# Residue replacements in a minibinder against a YgiT-type zinc finger protein

The target was a YgiT-type zinc finger protein from Desulfobacterales, of which the sequence below may represent one domain.

Target sequence: MNCIFCQSEINDDDILKDGIDARVAGEKTFPLEYNCPECIHVWVTESCAGRFPLDPFFQDPERRITLSRCIRKLCEQNHDNRLQGPLSLQKLSYLWMKK

Starting binder sequence: SVERLAELLEENAEALIEATEERLEKTGDPRLRSAIERARSIRAGARGASATTLANMFTAFVQIYELARGGGKKDKRVQELMDVAENVL

Folding the sequences together gives this model.
């Protein structure tokens, strides 16, 4: 699969948490948490995983790449290079404004 | 606080409406008309809204702001909105 931000190839071994669309009983959605070569660590809420791919504002690849850089910087602020919690769409919007 | 976030969203939406109306008159860009209407909805609904509604309004504000102002330098009131949103949301 490909990272929703930077489009880097993500191997199955890098997937840490699969997504499940509760509205479609047990159907897999985009992974909620994974390691990414460019973003370092991606972790999003279930709501964000469902809404972000459909959001016209963030469908722009350049905006997605910009968020990838923001996520990488956020990971690098932590000693373990990991996000401390899942990113919501509101948090992504906050990161966008701080860019 | 939730109340402060609502106040800042209302104030920033008002400023954005005014700036965007001026830009619309100069450019005729139809995307700015939709941006104004979305910003008016934020101004009208922010006071008394739940934290969940304000989170959605914040997301919408960011998108309208980027479309309407082109990502220009943020002023003090926008910075204060950002600071409060980080603490509340």
């Amino acid at each position: 699969m490909n990272c929703i931000f930077c489009q880097s190839e993500i191997n199955d071994d890098d997937i840490l948490k699969d997504g499940i669309d509760a509205r479609v009983a047990g159907e897999k959605t985009f992974p909620l948490e994974y390691n990414c070569p460019e973003c370092i660590h991606v972790w999003v809420t279930e709501s964000c995983a469902g809404r972000f791919p459909l959001d016209p504002f963030f469908q722009d690849p350049e905006r997605r790449i910009t968020l990838s850089r923001c996520i990488r910087k956020l990971c690098e602020q932590n000693h373990d290079n990991r996000l401390q919690g899942p990113l919501s769409l509101q948090k992504l919007s906050y990161l966008w404004m701080k860019k | 606080s939730v109340e402060r976030l609502a106040e800042l969203l209302e104030e920033n939406a008002e400023a954005l409406i005014e700036a965007t109306e001026e830009r619309l008159e100069k450019t005729g860009d139809p995307r700015l008309r939709s941006a104004i209407e979305r910003a008016r909805s934020i101004r009208a609904g922010a006071r008394g809204a739940s934290a969940t509604t304000l989170a959605n309004m914040f997301t919408a504000f960011v998108q309208i702001y980027e479309l309407a102002r082109g990502g220009g330098k943020k002023d003090k009131r926008v910075q204060e909105l950002m600071d409060v949103a980080e603490n509340v949301l």

All structures and binding effects were computed rather than measured and may be mistaken.

## Round 1: p.Val88Ala

Each round modified the best binder so far, termed the template, and was compared with it. Binder Val88, in helix 4, had no persistent target contact. In summary, p.Val88Ala was a predicted setback, and the starting design remained the template.

Ala88 also made no lasting contact. Elsewhere, binder Val78 replaced Lys74 against target Met97, and binder Arg69 approached the like-charged target Lys99. The smaller side chain may have acted indirectly, by altering the binder's own packing.

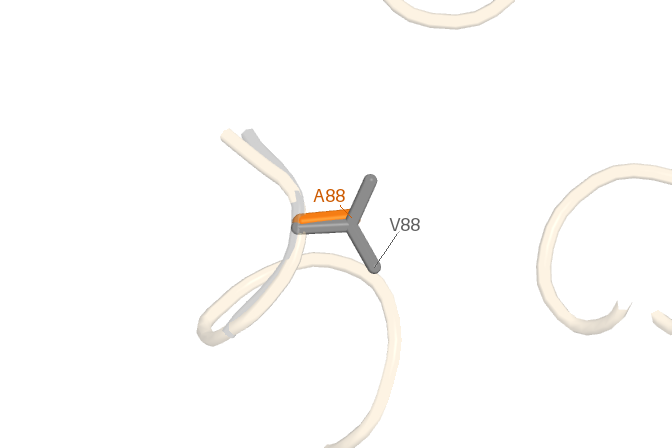
Close-up of p.Val88Ala, with the old side chain in gray and the new one in orange; target residues, blue in these close-ups, are too distant to appear. The close-ups each come from a single predicted structure, whose polar contacts are dashed; the text counts only contacts that most of the models share.

## Round 2: p.Glu80Ala

Binder Glu80, also in helix 4, did not consistently touch the target. The modeled complex suggested that p.Glu80Ala tightened binding, and the variant became the template.

Ala80 likewise stayed clear of the target, so contacts did not explain the gain. Alanine favors helices and may have steadied helix 4.

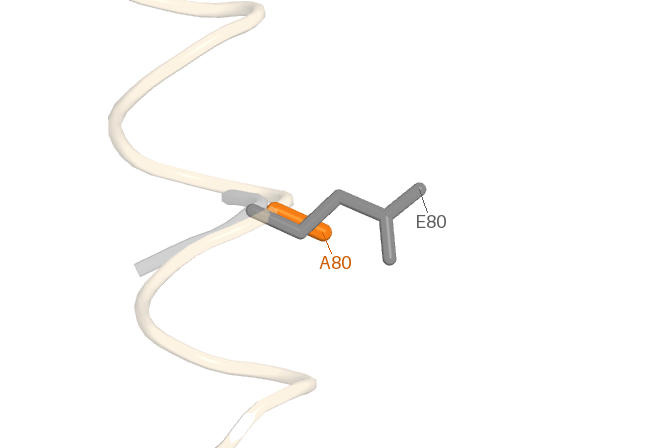
Close-up of p.Glu80Ala, with no target residue near enough to be shown.

## Round 3: p.Met82Phe

Binder Met82, in helix 4, rested against target Tyr94, Met97 and Lys98. According to the prediction, p.Met82Phe made the binder much worse at holding the target, and it was discarded.

The variant could not be placed reliably on the target. Both residues are hydrophobic, but a rigid ring probably could not fit the space occupied by the flexible methionine chain.

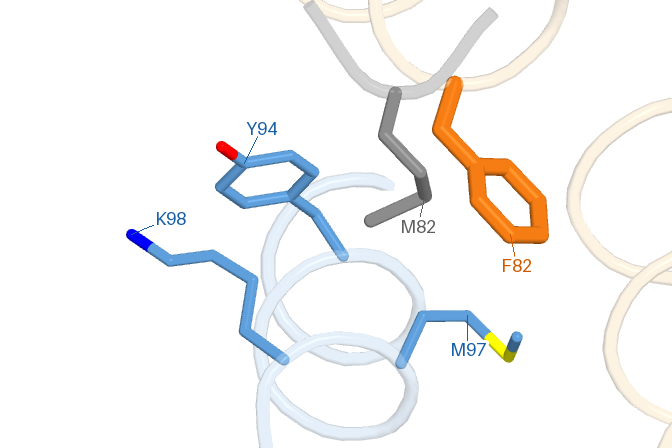
Close-up of p.Met82Phe with target Tyr94, Met97 and Lys98.

## Round 4: p.Thr59Trp

Binder Thr59, in helix 3, lay against target Leu89. When p.Thr59Trp was introduced, predicted affinity fell sharply, and the template was kept.

Trp59 hydrogen-bonded to target Asp55 and also touched target Phe58, Leu89, Leu92 and Ser93. However, binder Asn56 lost its hydrogen bond to target Gln90, binder Phe58 left target Tyr94, and binder Lys74 stopped packing against target Met97. Binder Arg69 again neared target Lys99. The bulky indole apparently made its contacts at the expense of the surrounding fit.

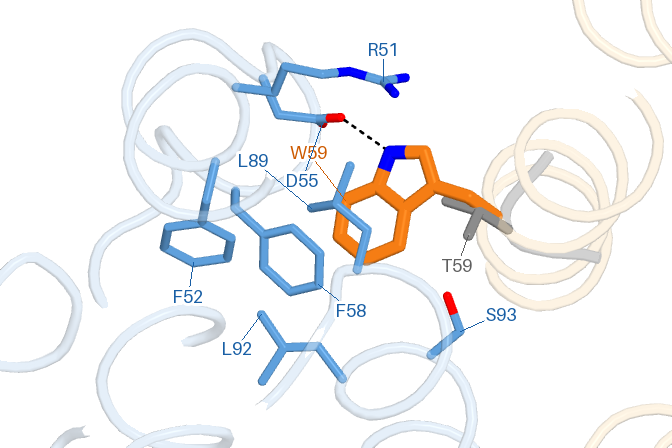
Close-up of p.Thr59Trp with target residues including Asp55, Phe58, Leu89, Leu92 and Ser93.

## Round 5: p.Lys74Pro

Binder Lys74, in a loop, lay against target Met97 and hydrogen-bonded to its backbone. Overall, p.Lys74Pro was predicted to be roughly neutral and was not adopted.

Pro74 only grazed target Met97, while binder Leu89 gained contact with target Gln90. The lysine's hydrogen bond thus seemed dispensable, or its loss was offset elsewhere.

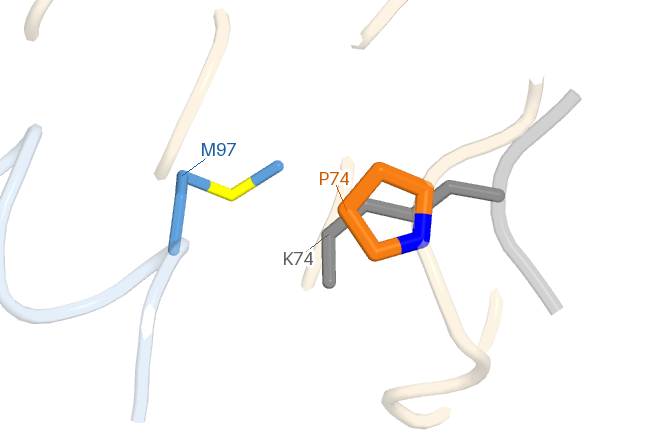
Close-up of p.Lys74Pro with target Met97.

## Round 6: p.Glu86Gly

Binder Glu86, in helix 4, both packed against and hydrogen-bonded to target Tyr94. The modeled complex suggested that p.Glu86Gly left binding essentially unchanged, and the template stood.

Gly86 made only marginal contact with target Tyr94. Since removing the side chain cost so little, the glutamate probably contributed little overall, perhaps because bonding to the tyrosine scarcely repaid taking a carboxylate away from water.

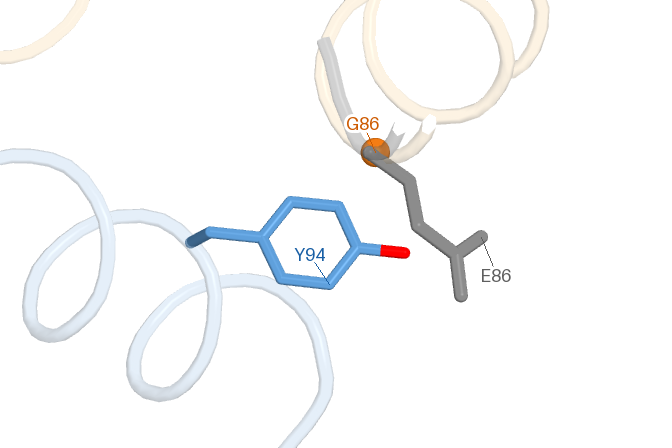
Close-up of p.Glu86Gly with target Tyr94.

## Round 7: p.Met82Glu

Binder Met82, which spanned target Tyr94, Met97 and Lys98, was next changed to glutamate. According to the prediction, p.Met82Glu left the binder far less able to hold the target, and it was rejected.

Glu82 still touched target Met97 and Lys98 but not Tyr94, and formed no salt bridge with the lysine. Binder Val62 gained contact with target Trp96, but binder Tyr65 and Lys74 stopped packing against target Met97, and binder Asn56 lost a hydrogen bond to target Arg51. Together with round 3, this suggested that the site needed a side chain both nonpolar and flexible.

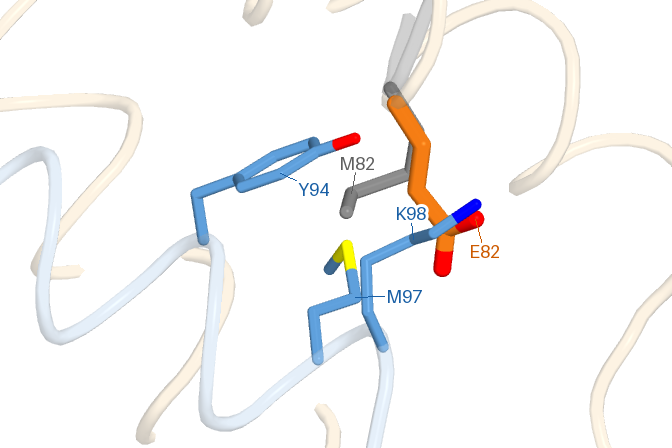
Close-up of p.Met82Glu with target Tyr94, Met97 and Lys98.

## Round 8: p.Ala85Val

Binder Ala85, in helix 4, had no sustained contact with the target. With p.Ala85Val in the binder, predicted affinity rose, and the replacement entered the template alongside p.Glu80Ala.

Val85 lightly brushed target Tyr94. Binder Lys74 gained a hydrogen bond to the backbone of target Lys99 and ceased packing against target Met97, while binder Glu66 lost its salt bridge to target Lys99. The added methyl groups may have begun to fill space beside the tyrosine, although so faint a contact was an incomplete explanation.

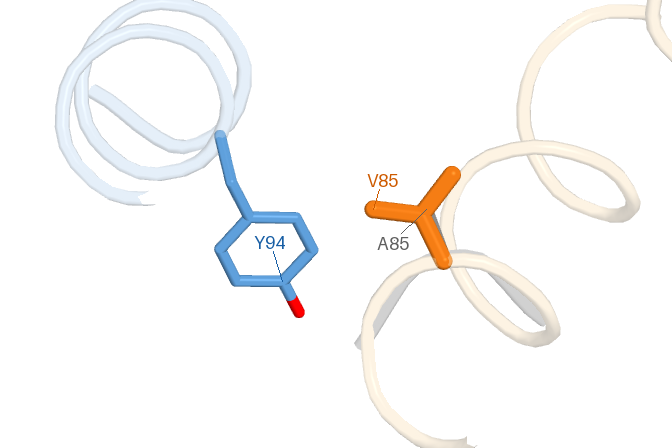
Close-up of p.Ala85Val with target Tyr94.

## Round 9: p.Ala19Tyr

Binder Ala19, in helix 1, did not engage the target. In summary, p.Ala19Tyr was a large predicted setback and was not retained.

Tyr19 did not engage it either. Binder Glu66 gained contact with target Met97, binder Leu89 reached target Tyr94, and binder Asp83 formed a salt bridge with target Lys98, whereas binder Lys74 lost its hydrogen bond to the target Met97 backbone. These shifts did not account for the loss; the large ring may have disturbed the packing of the binder's helices.

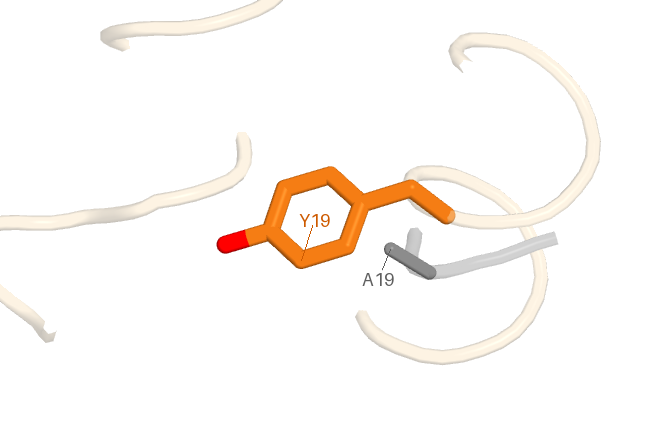
Close-up of p.Ala19Tyr, with no target residue within drawing range.

## Round 10: p.Asn56Glu and p.Met82Tyr

In the template, binder Asn56 of helix 3 hydrogen-bonded to target Arg51, and binder Met82 contacted target Tyr94, Met97 and Lys98. Modeling suggested that p.Asn56Glu with p.Met82Tyr greatly loosened binding, and neither was kept.

No dependable complex emerged. A poorly fitting ring at position 82 would agree with round 3, but the effects of these replacements could not be separated.

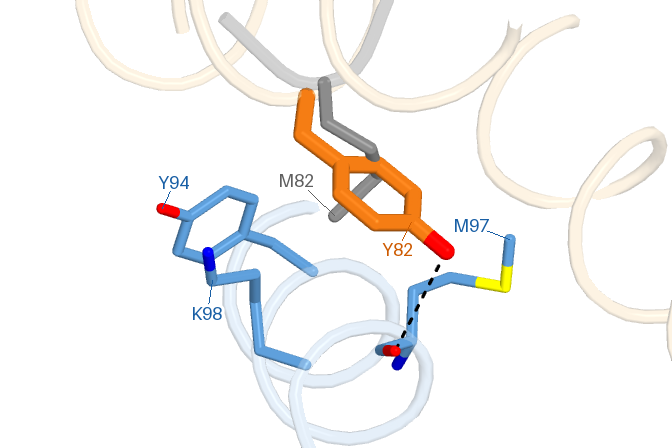
Close-up of p.Met82Tyr with target Tyr94, Met97 and Lys98.

## Round 11: p.Ala55Glu and p.Glu86Asp

Binder Ala55, in helix 3, touched target Gln90, and binder Glu86 lay against target Tyr94 and hydrogen-bonded to it. According to the prediction, p.Ala55Glu with p.Glu86Asp made the binder much worse at holding the target, so the template was unchanged.

Both new residues preserved their predecessors' contacts, which left the loss unexplained. A charge at position 55 may have been costly to bury, or aspartate may have destabilized helix 4, but neither replacement was examined alone.

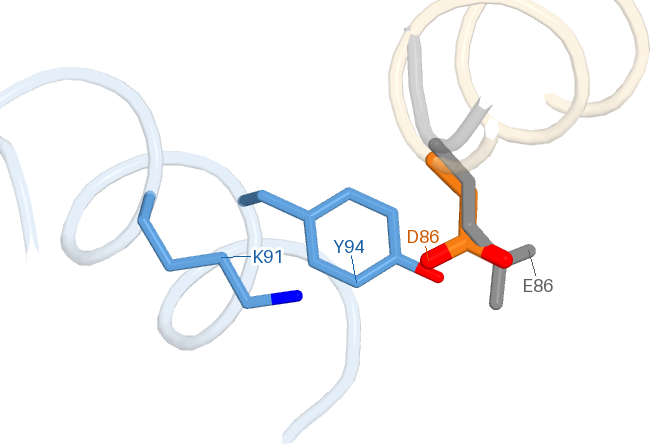
Close-up of p.Glu86Asp with target Lys91 and Tyr94.

## Round 12: p.Phe58Asp

Binder Phe58, in helix 3, sat against target Ser93 and Tyr94. On introduction of p.Phe58Asp, computed affinity dropped steeply, and the variant was set aside.

Its position on the target was uncertain. A short, charged side chain presumably could not replace the broad nonpolar surface that phenylalanine offered the tyrosine.

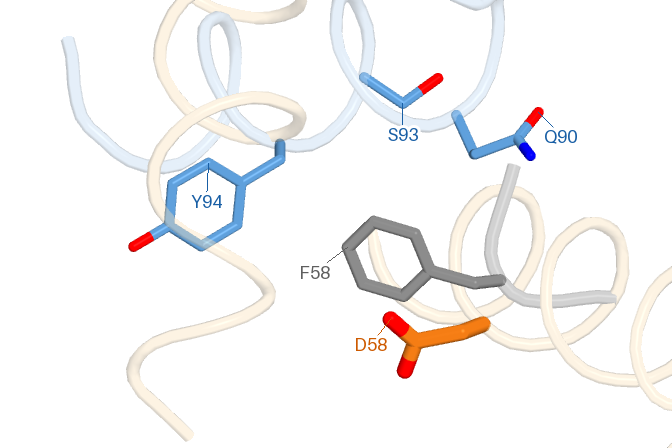
Close-up of p.Phe58Asp, superimposed on the template's bound position, with target Gln90, Ser93 and Tyr94.

## Round 13: p.Lys74Val and p.Glu86Ile

Binder Lys74 now hydrogen-bonded to the backbone of target Met97 and Lys99, while binder Glu86 retained its packing and hydrogen bond with target Tyr94. Taken together, p.Lys74Val and p.Glu86Ile were a predicted improvement, and both joined the template.

Val74 had no regular target contact, and Ile86 lay against target Tyr94 without a hydrogen bond. Binder Leu89 gained contact with target Lys91 and Tyr94, and binder Thr59 with target Ser93, while binder Asn56 lost its bond to target Arg51. More nonpolar cover around the tyrosine plausibly helped, and rounds 5 and 6 had suggested that the original polar contacts were expendable. Neither replacement could be credited individually.

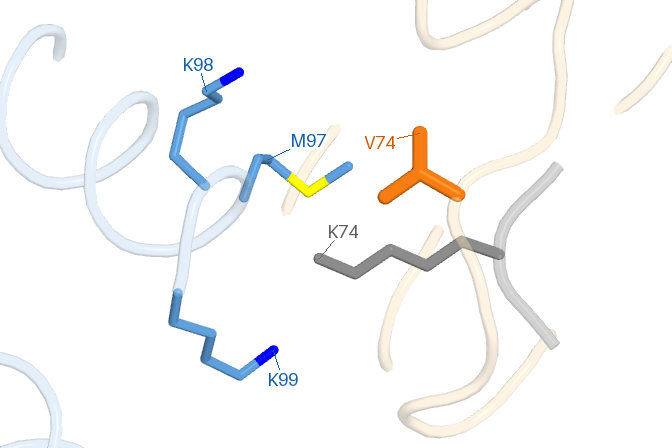
Close-up of p.Lys74Val with target Met97, Lys98 and Lys99.

## Round 14: p.Leu89Asp

Binder Leu89, the C-terminal loop residue, now nestled against target Gln90, Lys91 and Tyr94. The modeling indicated that p.Leu89Asp loosened binding substantially, and it was not carried forward.

No binding arrangement was predicted with confidence. Despite the nearby target lysine, the site seemed to call for nonpolar contact, which a carboxylate could not supply.

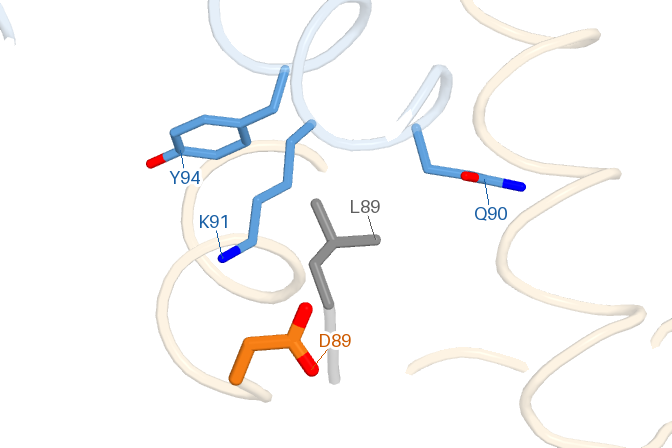
Close-up of p.Leu89Asp, overlaid on the template's bound position, with target Gln90, Lys91 and Tyr94.

## Round 15: p.Leu89Ile

Binder Leu89, beside target Gln90, Lys91 and Tyr94, was next exchanged for its isomer. According to the prediction, p.Leu89Ile made the binder neither appreciably better nor worse at holding the target, and leucine was retained.

Ile89 touched the same target residues. Hydrophobic bulk therefore appeared to matter more here than where the side chain branched.

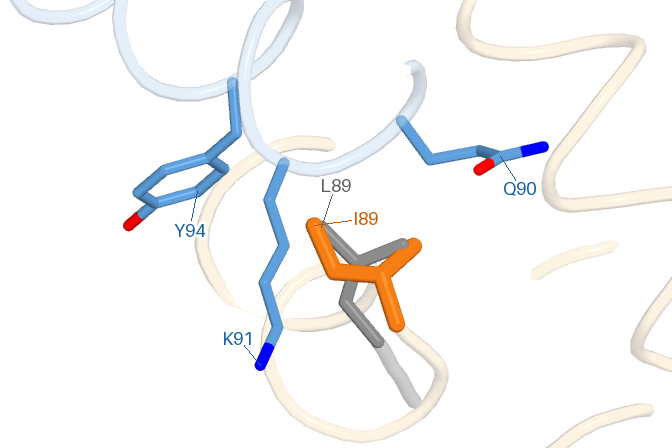
Close-up of p.Leu89Ile with target Gln90, Lys91 and Tyr94.

## Round 16: p.Leu89Asn

The same binder leucine, in contact with target Gln90, Lys91 and Tyr94, was changed to an uncharged amide. With p.Leu89Asn in place, predicted affinity fell markedly, and the template was kept.

The complex was poorly defined, as it had been with aspartate. Negative charge was thus unlikely to be the whole problem in round 14; the loss of hydrophobic surface fitted both results and the tolerance of isoleucine.

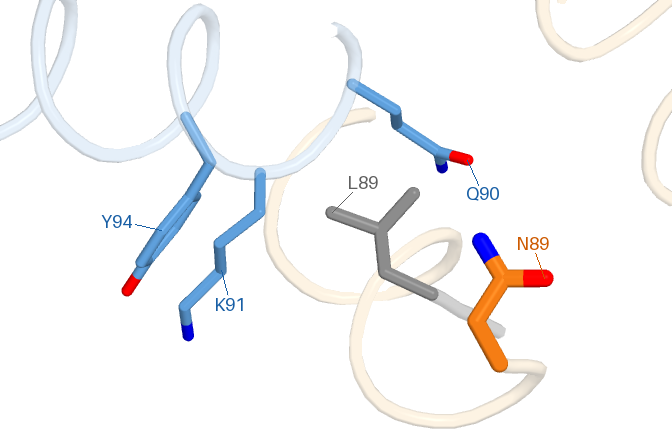
Close-up of p.Leu89Asn with target Gln90, Lys91 and Tyr94.

## Round 17: p.Glu66Gln and p.Met82Phe

Binder Glu66, in helix 3, lay against target Phe57 and Trp96 and hydrogen-bonded to the latter; binder Met82 still met target Tyr94, Met97 and Lys98. In summary, p.Glu66Gln with p.Met82Phe was a major predicted setback, and both were dropped.

The variant had no well-supported placement on the target. Because p.Met82Phe alone had behaved similarly in an earlier template, little could be inferred about glutamine at position 66.

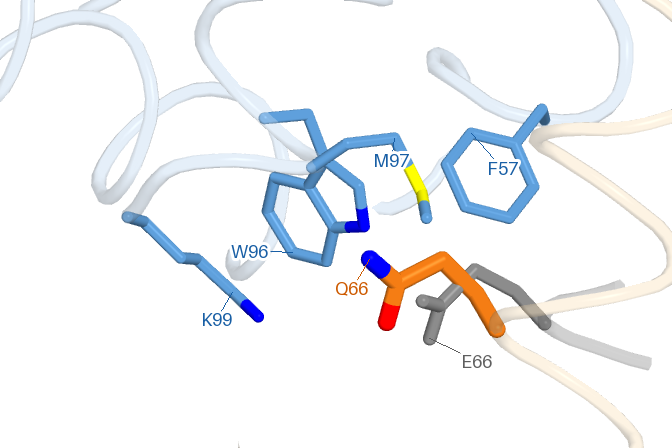
Close-up of p.Glu66Gln with target Phe57, Trp96, Met97 and Lys99.

## Round 18: p.Val62Ala

Binder Val62, in helix 3, fitted against target Ser93 and Met97. Modeling suggested that p.Val62Ala weakened binding considerably, and valine was kept.

The prediction did not settle on a trustworthy complex. Removing the methyl groups probably left a gap in the middle of the hydrophobic contact surface.

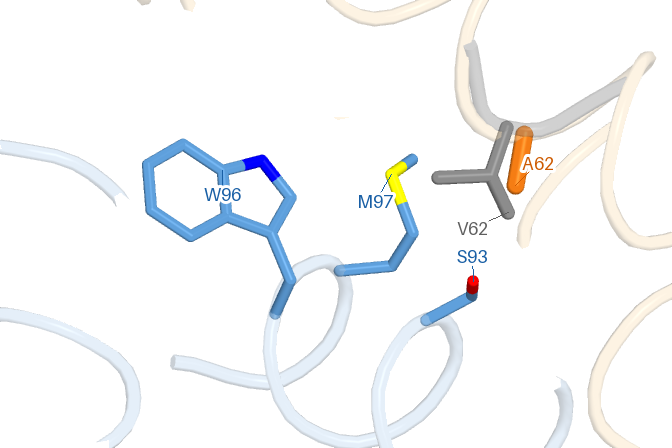
Close-up of p.Val62Ala with target Ser93, Trp96 and Met97.

## Round 19: p.Met82Phe

Binder Met82, still against target Tyr94, Met97 and Lys98, was changed to phenylalanine alone in the updated template. According to the prediction, p.Met82Phe made the binder far worse at holding the target, and it was not adopted.

Again, no reliable complex was obtained. The replacements accepted since round 3 had apparently not made room for a ring.

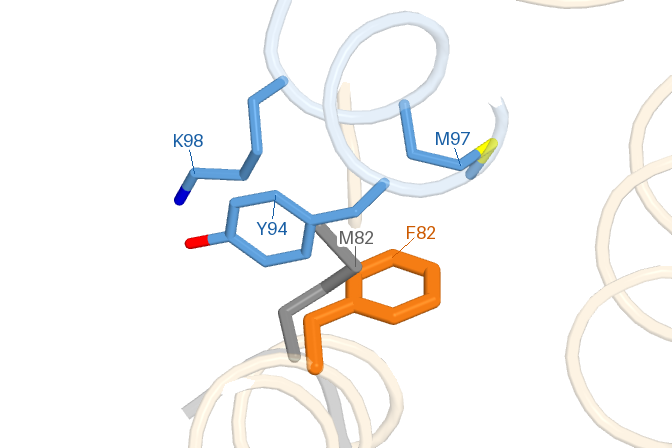
Close-up of p.Met82Phe with target Tyr94, Met97 and Lys98.

## Final design

The best design was the template from round 13, carrying p.Lys74Val, p.Glu80Ala, p.Ala85Val and p.Glu86Ile. It was predicted to bind far better than the starting design, and its interface was modeled with confidence.

Final binder sequence: SVERLAELLEENAEALIEATEERLEKTGDPRLRSAIERARSIRAGARGASATTLANMFTAFVQIYELARGGGKVDKRVQALMDVVINVL

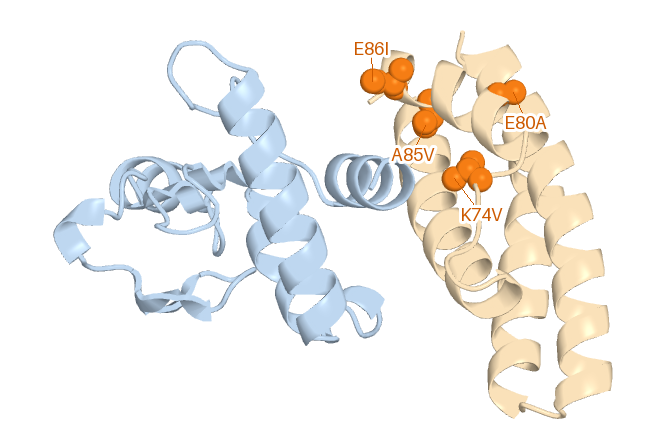
The final complex, with the target in pale blue, the binder in pale orange and side chains that differ from the starting design as orange spheres.

## What the predictions favored against this target

The predictions favored closely fitted nonpolar side chains along the target's helical surface from Leu89 to Lys98. Target Tyr94 was central, contacted in the final design by binder Phe58, Met82, Val85, Ile86 and Leu89, while target Met97 met binder Val62, Tyr65 and Met82. The preferred binder residues were an aromatic at 58, valine rather than alanine at 62, flexible methionine at 82, valine at 85, and leucine or isoleucine at 89. Isoleucine at 86 and valine at 74 were supported only as a pair, and alanine at 80 helped without touching the target.

Hydrogen bonds persisted from binder Asn56, Gln63 and Glu66 to target Gln90, Asp55 and Trp96, respectively, although their individual value was not established. Those from binder Lys74 and Glu86 appeared dispensable.

The predictions argued against acidic residues at binder positions 58, 82 and 89, asparagine at 89, an aromatic ring at 82, and tryptophan in place of the compact Thr59. Tyrosine at 19 and alanine at 88 were also disfavored despite making no steady target contact, suggesting that the binder's own packing needed to be preserved along with its fit to the target.